Mutating a minibinder against a Corynebacterium HNH endonuclease family protein

The binder covers a surface near the C-terminus of its target, an HNH endonuclease family protein from Corynebacterium. This surface comprises two helices, the loop between them and a short tail, with small and hydrophobic side chains interspersed among charged ones.

Target sequence: MQVTNLGICTTRHLLLVQTFGGSSGGCASNNAGGASGERGGVDPYTHQDMDRQNVDIDHIVPLAAAWDLGAYAWPEAQRQEFANDTLRNLVVTDSAVNREKSDATLSEWLPPVDQCAYSARFVRVIGDYGLALAEADARAAREACDI

Starting binder: MSKKEKINYYPTKEGKLVLGAIAFLLVQAKQGKLTKEEKELLYLADDPEGRKKIRKLAVKHIEKKKEKDDFEKELLKGAKKFLK

Structure prediction before any mutation:
Amino acid sequence: MQVTNLGICTTRHLLLVQTFGGSSGGCASNNAGGASGERGGVDPYTHQDMDRQNVDIDHIVPLAAAWDLGAYAWPEAQRQEFANDTLRNLVVTDSAVNREKSDATLSEWLPPVDQCAYSARFVRVIGDYGLALAEADARAAREACDI
Amino acid sequence: MSKKEKINYYPTKEGKLVLGAIAFLLVQAKQGKLTKEEKELLYLADDPEGRKKIRKLAVKHIEKKKEKDDFEKELLKGAKKFLK
């Protein structure tokens, strides 16, 4: 097994590389993507270009919401898997958008664009992790998808 | 009624399949691919027969797709096994 120079890339670093491109040397490019390799990242919540220096990692189903919906009963390893699930539950978004969403559930906040797709992804994450879907969130999802 | 009025899906294969099916069908509805009657099934997830109909509906629509992504393939496989 071949390990990179430090063998360590944080969830944040991996997502930033996936979003903005560029970067060599593993995790060294966190602050800058290099002139030739970095591209503008488009915020999936707003469809606007993001400033790499002003982004945060958002959980589609927030950690606090997941706790209330059933994660309180999980072993620690499962909570860690949920918190770092880059494939299902993590989005890079503008820091102000992330602050506005905070720990809101589907019934409390929707992005300004692609509300149905966001809602479906929320419901999918709930299902994939065996969490409860609150009635208000189910209603919000149907409304976002014109049902 | 003695059962909870909220939709409560817990860590079971049925619960995962129903929520996966709902997620898939929500997108189909937004794309104009569900009839009015099919959309109404999405209100029936609290009822065991409603959950079965939702899973069957998802299978029907996934099978019609020429190309399926990994989520759709997994959902199709699981929903067919559970419907037996």
């Amino acid at each position: 097994m071949q390990v990179t120079n430090l063998g360590i890339c944080t969830t944040r670093h991996l997502l930033l590389v996936q979003t903005f491109g560029g970067s060599s040397g593993g995790c060294a490019s966190n602050n800058a993507g290099g002139a030739s390799g970095e591209r503008g990242g488009v915020d999936p919540y707003t469809h606007q270009d993001m400033d790499r220096q002003n982004v945060d990692i958002d959980h589609i189903v927030p950690l606090a919401a997941a706790w209330d919906l059933g994660a309180y009963a999980w072993p620690e390893a499962q909570r860690q898997e949920f918190a770092n699930d880059t494939l299902r539950n993590l989005v890079v978004t503008d820091s102000a958008v992330n602050r506005e969403k905070s720990d809101a559930t589907l019934s409390e906040w929707l992005p300004p664009v692609d509300q149905c797709a966001y809602s479906a992804r929320f419901v999918r994450v709930i299902g994939d992790y065996g969490l409860a879907l609150a009635e208000a969130d189910a209603r919000a999802a149907r409304e976002a998808c014109d049902i | 009624m003695s059962k909870k009025e909220k939709i409560n899906y817990y860590p079971t294969k049925e619960g995962k399949l129903v929520l996966g099916a709902i997620a898939f069908l929500l997108v189909q509805a937004k794309q104009g691919k569900l009839t009015k009657e099919e959309k109404e099934l999405l209100y029936l997830a609290d009822d065991p027969e409603g959950r079965k109909k939702i899973r069957k509906l998802a299978v029907k629509h996934i099978e019609k797709k020429k190309e399926k992504d990994d989520f759709e393939k997994e959902l199709l496989k699981g929903a067919k096994k559970f419907l037996k």

All structures and binding effects here come from computer modelling rather than measurement. Each mutant is compared with the template, meaning the best design so far. Mutations are always in the 84-residue binder, and residues numbered above 84 always belong to the target.

What does Y43F do in the binder's second helix? Predicted binding is essentially unchanged, so the starting design remains the template. Tyr43 lies against target Arg142 and Ile147 and hydrogen-bonds to the Ile147 backbone. Phenylalanine keeps the packing without that bond, suggesting that the hydroxyl adds little.

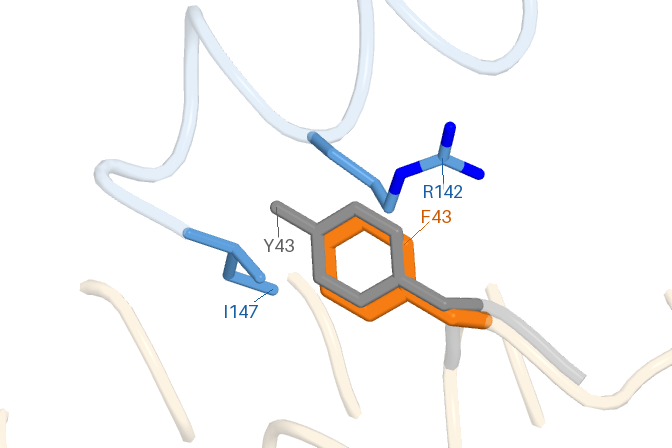
Y43F beside target Arg142 and Ile147, with the old side chain gray, the new one orange and target residues blue. In every panel, a dashed line is a polar contact in that particular model; the text follows the consensus of the predictions, so the two can differ.

How do K6R, V27I and L42F fare together? The mutant is predicted to bind more tightly, and all three mutations enter the template. In the binder's opening loop, Arg6 grazes Leu133, Ala134 and Glu135, where lysine only brushed Glu135. In the first helix, Ile27 settles against Cys116, Ala117 and Ala120, improving on valine's faint contact. Phe42 adds Arg142 to leucine's contact with Ile147, while binder Leu26 loses Arg142. Fuller hydrophobic packing may explain the gain, but no mutation can be credited individually.

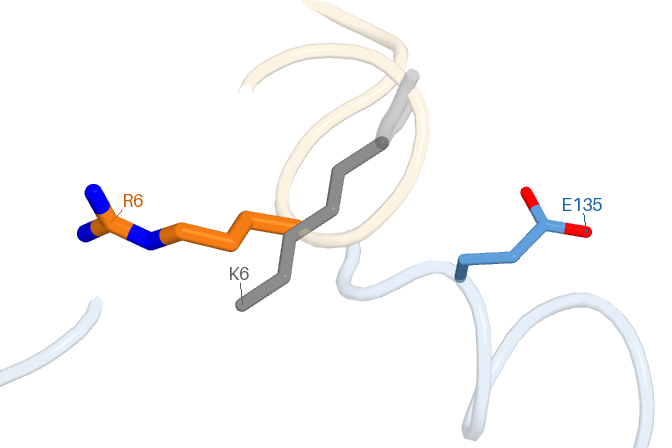
K6R next to target Glu135.

What happens with L26A, in the first helix? It is computed to be strongly unfavorable and is dropped. Leu26 nestles among target Ala120, Ala141 and Cys145, whereas alanine reaches only Cys145. Binder Leu19 also loses Leu133, and new contacts from binder lysines do not compensate. Small target side chains probably leave a hollow here that alanine cannot fill.

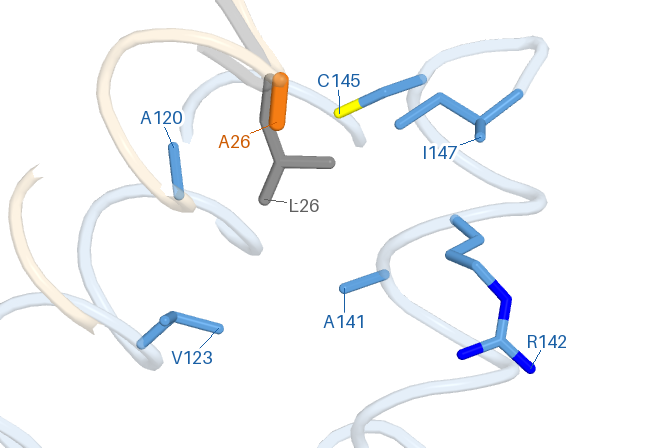
L26A amid target Ala120, Val123, Ala141 and Cys145.

And the combination of K4L, R6F and L26F? Predicted binding is much weaker, so the template stands. Position 4 has no stable contact either way, and Phe6 gives up arginine's light touch on the target loop. Phe26 keeps leucine's partners and adds Arg142 and Ile147, but Leu19 again loses Leu133. The ring may be too bulky to let the helix sit properly, though its effect is not isolated.

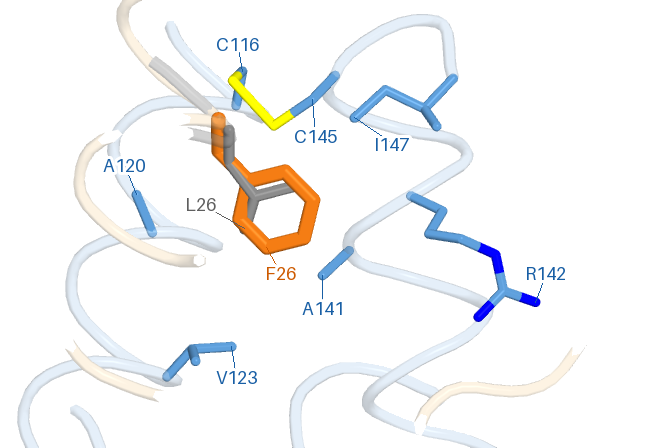
L26F with target Ala120, Ala141, Arg142, Cys145 and Ile147.

What comes of L19M, A23G and K30E, all along the first helix? The set is computed to be highly unfavorable and is discarded. In the template, Leu19 rests on Val123, Ile126, Gly127 and Leu133, and Ala23 on Ala120, Val123 and Arg124. Lys30 lies along Cys116 and Cys145 and forms a salt bridge with Asp146. The mutant has no reliable modelled placement, so new contacts cannot be read. Altered packing, glycine's tendency to loosen helices and the reversed charge could each contribute.

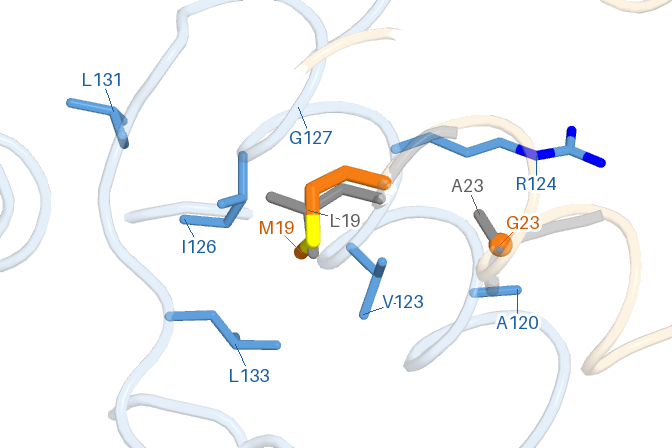
L19M and A23G with target Val123, Arg124, Ile126, Gly127 and Leu133.

How does the binder respond to R6E, K16V and F71L? It is predicted to bind more weakly, and none is kept. Glu6 only skims the target loop, as arginine did. Val16 grazes Gly127 and Asp128, where lysine packed against Gly127, and Leu71 in the fourth helix retains phenylalanine's contact with Arg124. Removing positive charge near an acidic surface might matter, but these modest contact changes identify no clear cause.

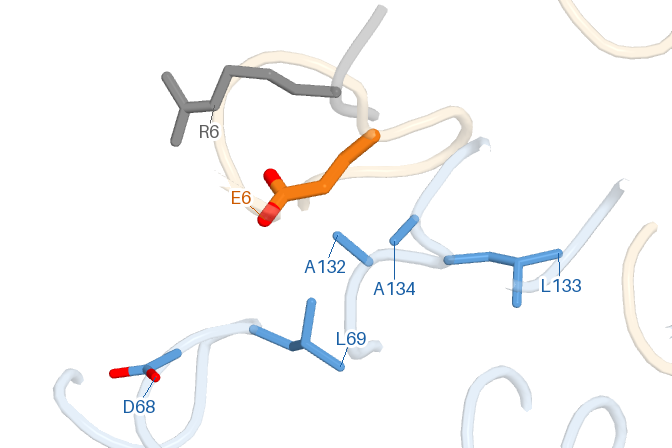
R6E near target Ala132, Leu133 and Ala134.

What is the effect of G20Q, in the first helix? It is computed to be favorable and joins the template. Gly20 makes no lasting contact, while glutamine reaches across to hydrogen-bond with target Asp128. An amide is a natural donor to a carboxylate, and this bond probably underlies the gain. Replacing glycine may also steady the helix.

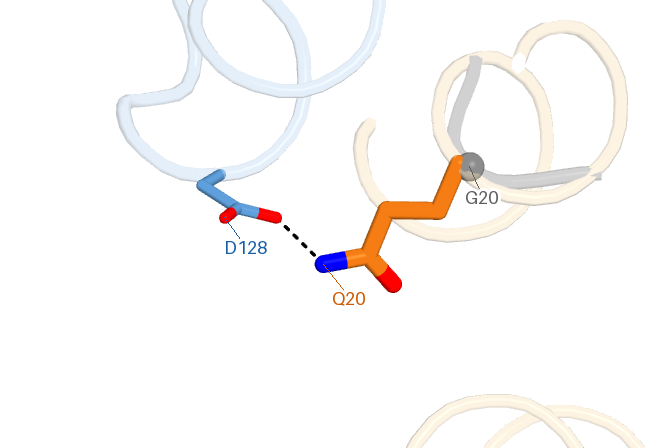
G20Q facing target Asp128.

Does I7M, in the opening loop, alter predicted binding? Not appreciably, and Ile7 stays. Methionine preserves the backbone-to-backbone hydrogen bond with target Leu133 and adds packing on Leu133 and Ala138, while binder Lys30 loses Cys145. A backbone bond needs no particular side chain, which may explain the tolerance.

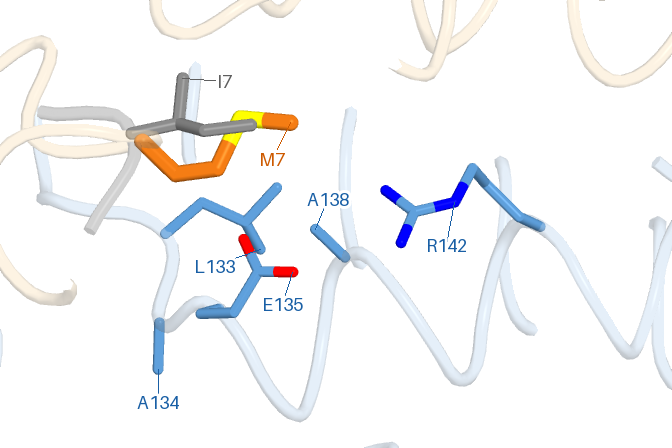
I7M beside target Leu133, Ala134 and Ala138.

What about L26R? This mutant is predicted to bind far more weakly and is set aside. Leucine's contacts with Ala120, Ala141 and Cys145 give way to a complex that cannot be modelled with confidence. A long, charged side chain is presumably a poor match for this small nonpolar hollow.

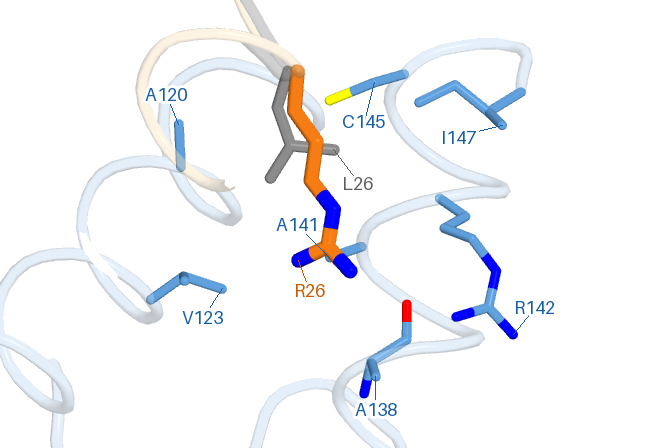
L26R, laid onto the earlier design's pose, among target Ala120, Val123, Ala141 and Cys145.

Where do K16R, Q28E and I62L leave the design? Computed binding is about level, and the template is unchanged. Lys16 now lies over target Gly127 and Gly130, and arginine keeps only Gly130. Position 28 and position 62, in the third helix, make no sustained target contact before or after, consistent with their apparent tolerance.

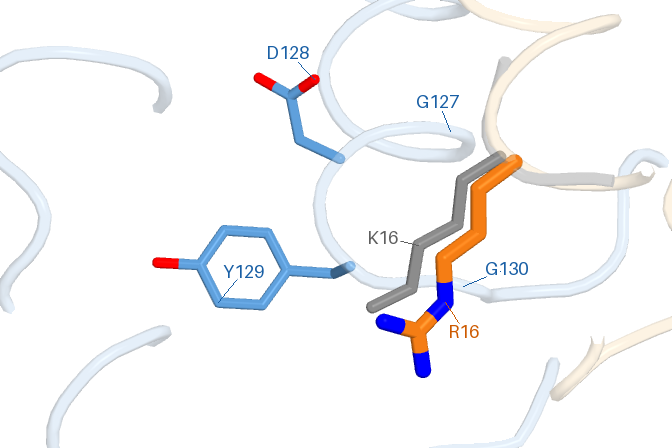
K16R near target Gly127, Asp128 and Gly130.

How does I7W compare? It is computed to be roughly neutral and is not adopted. Tryptophan lies against Leu133 and Ala138, and binder Tyr9 gains Leu131 and Ala132, but the backbone bond to Leu133 disappears. The flexible loop may simply be exchanging one hold for another.

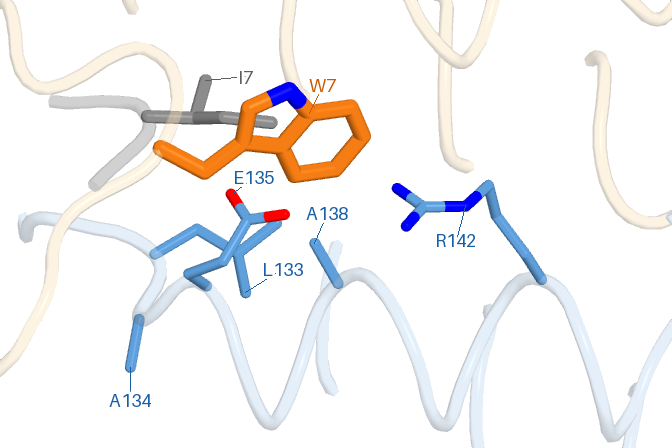
I7W with target Leu133, Ala138 and Arg142.

What follows from Q20N, A23K and F71M? Together they are computed to be very unfavorable, so the template is retained. The binder shifts to a different pose. Position 20 leaves Asp128 for target Trp67 and Asp68. Position 23 leaves Val123 and Arg124, its lysine forming a salt bridge with target Asp68. Met71 abandons Arg124 for a patch including target Leu63, Trp67 and Phe82. Lysine may not fit where alanine sat close against the target helix, although it is not tested alone.

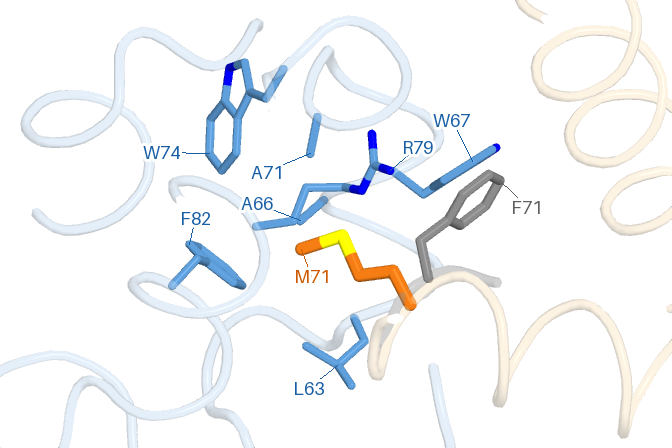
F71M near target Leu63, Trp67, Ala71, Arg79 and Phe82, with the old binder laid onto the new pose.

What does K16Q bring? Predicted binding hardly moves, and lysine stays. Glutamine keeps the packing on Gly127 and Gly130 and hydrogen-bonds to the backbone of Gly127 and Asp128, while binder Ile7 loses its bond to Leu133. A positive charge at position 16 therefore seems dispensable.

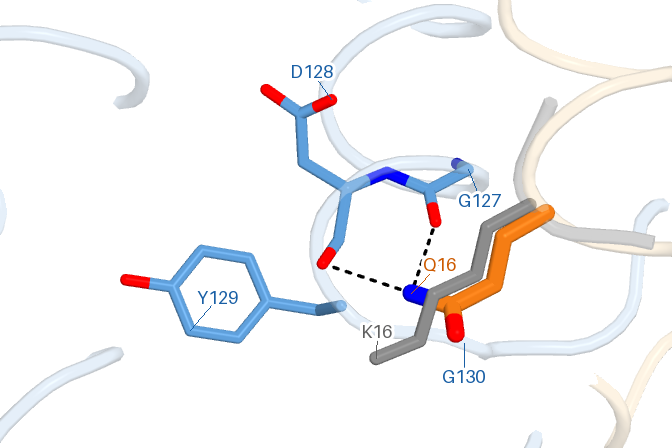
K16Q alongside target Gly127, Asp128 and Gly130.

How do E5L, A23R and K39M turn out? Much weaker binding is predicted, and they are rejected. The pose changes, with Arg23 meeting target Tyr72 and the backbone of target Asp68 instead of Val123 and Arg124. Leu5 loses glutamate's contact with Glu135, and Met39 loses lysine's slight contact with Asp146 and Ile147. Both displaced mutants carry a long, basic residue at position 23, which suggests crowding there without proving it.

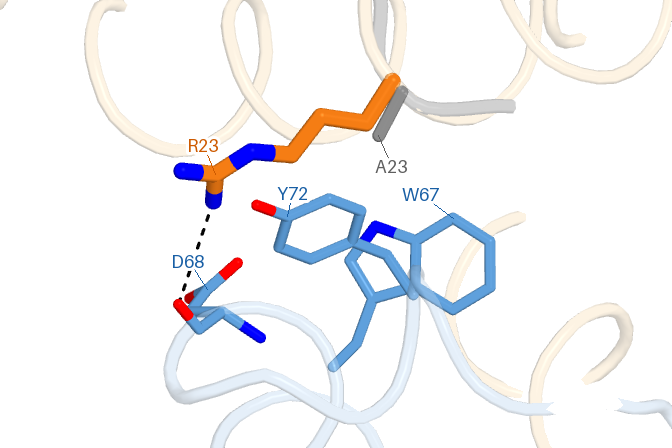
A23R by target Trp67, Asp68 and Tyr72, with the old binder laid onto the new pose.

What is the result of E5V, I7V and L26T? The combination is computed to be severely unfavorable and goes no further. No dependable pose emerges to show what replaces the contacts of Glu5 with Glu135, Ile7 with Leu133, or Leu26 with its hollow. Since position 7 accepts other residues and position 26 has been sensitive, the shorter, more polar threonine is a likely suspect, though not an isolated one.

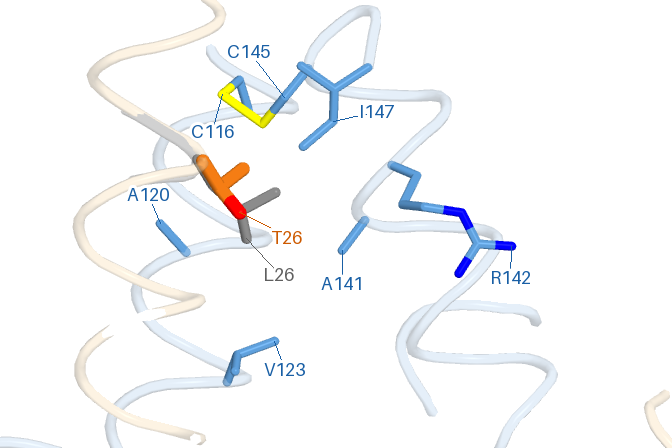
L26T with target Ala120, Val123, Ala141 and Cys145.

What if F42L restores the original leucine? The prediction is much the same, and Phe42 is kept. Leucine only brushes Arg142 and Ile147, against which the ring packs, and binder Lys30 loses Cys145. The ring thus appears unnecessary in this template, hinting that the earlier gain owes something to K6R or V27I.

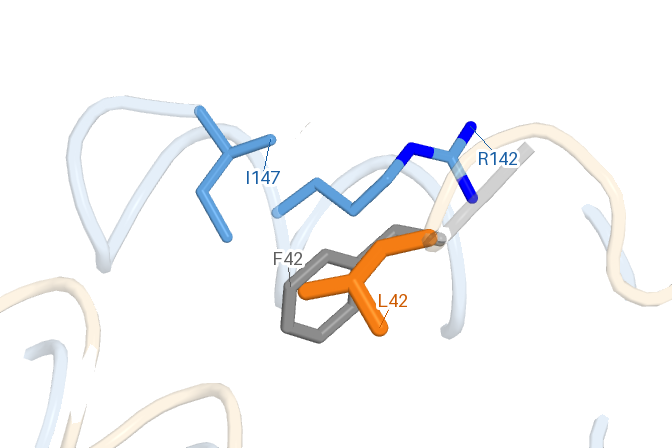
F42L beside target Arg142 and Ile147.

How does Q20N behave alone? It is computed to be about neutral, leaving Gln20 in place. The shorter amide still hydrogen-bonds to Asp128, and binder Pro11 gains contact with Gly130. Either amide seems to serve, so this mutation alone does not explain the earlier displaced pose.

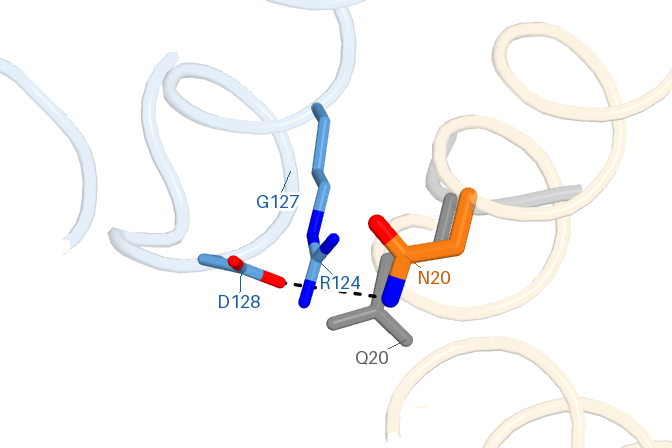
Q20N near target Arg124, Gly127 and Asp128.

What do I7S, I27T and K30E do jointly? The mutant is predicted to bind about as tightly as the template, which stays. Ser7 loses the backbone bond to Leu133, and Thr27 merely grazes Ala120, where isoleucine packed on Cys116 and Ala120. Glu30 gives up the Asp146 salt bridge and approaches the like-charged Asp114, but packs on Cys116 and Ala117 and hydrogen-bonds to the Ala117 backbone. Other contacts shift too, with Leu26 trading Ala141 for Val123. These adjustments may offset the losses, and the salt bridge appears not to be essential.

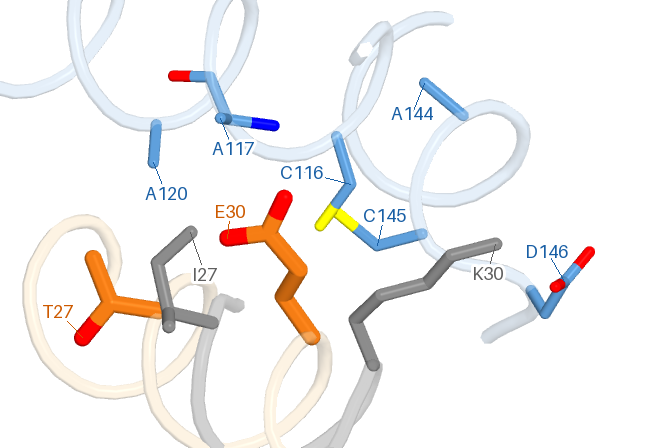
K30E and I27T with target Cys116, Ala117, Ala120, Cys145 and Asp146.

And K30Q, F42L and Y43W? They are computed to be unfavorable and are not carried forward. Gln30 keeps Cys116 but loses Cys145 and Asp146, and binder Ile27 loses Cys116. Leu42 packs on Ile147 and makes a backbone hydrogen bond with Arg142. Trp43 keeps tyrosine's partners and bonds to the Ile147 backbone, while the opening loop rearranges its backbone pairing. F42L alone is neutral, which points toward the other mutations or the combination, but the contacts do not settle the cause.

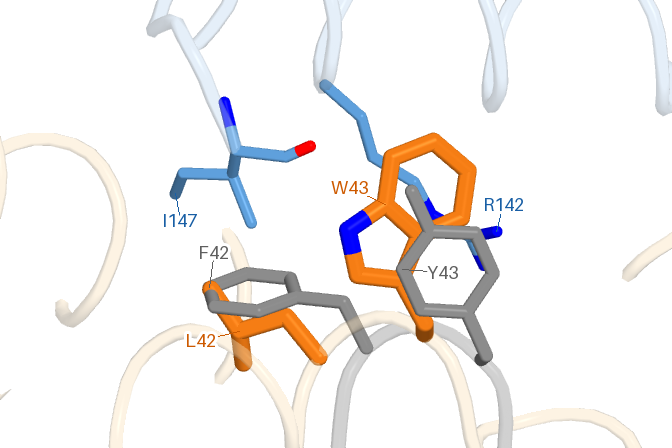
Y43W and F42L against target Arg142 and Ile147.

The best design overall carries K6R, G20Q, V27I and L42F. It is predicted to bind more tightly than the starting binder, with a confidently modelled interface.

Final binder: MSKKERINYYPTKEGKLVLQAIAFLLIQAKQGKLTKEEKELFYLADDPEGRKKIRKLAVKHIEKKKEKDDFEKELLKGAKKFLK

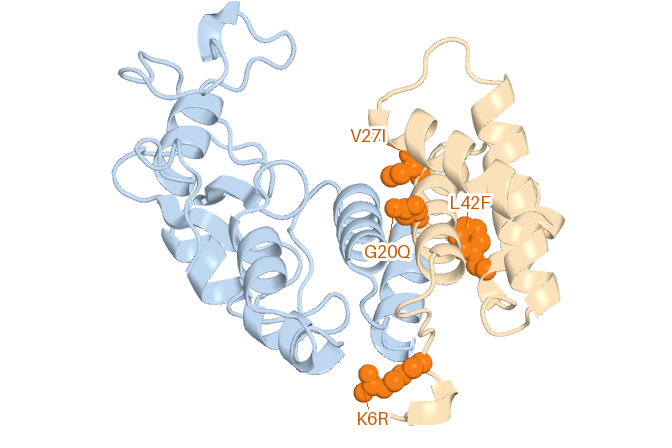
The whole final complex, with the target pale blue, the binder pale orange and side chains that differ from the start as orange spheres.

What, then, does this target want? The predictions favor a binder helix laid closely along its two helices, with a medium-sized aliphatic side chain at position 26 among Ala120, Ala141 and Cys145. Leucine is the clear preference there, as every mutant replacing it fares much worse. Leu19 on Val123, Ile126 and Leu133, and a compact Ala23 against Val123 and Arg124, also look worth preserving, although they are changed only in combinations. At position 20, the predictions favor glutamine or asparagine bonding to Asp128.

Around this core, Ile27 covers Cys116 and Ala120, phenylalanine or leucine at 42 and tyrosine or phenylalanine at 43 cover Arg142 and Ile147, and Phe71 rests on Arg124. Positions 7 and 16 accept several side chains without a predicted gain, and the Lys30 salt bridge can be lost in some settings. The choices to avoid are shrinking or charging position 26 and, less certainly, putting an aromatic ring there or a long, basic side chain at 23.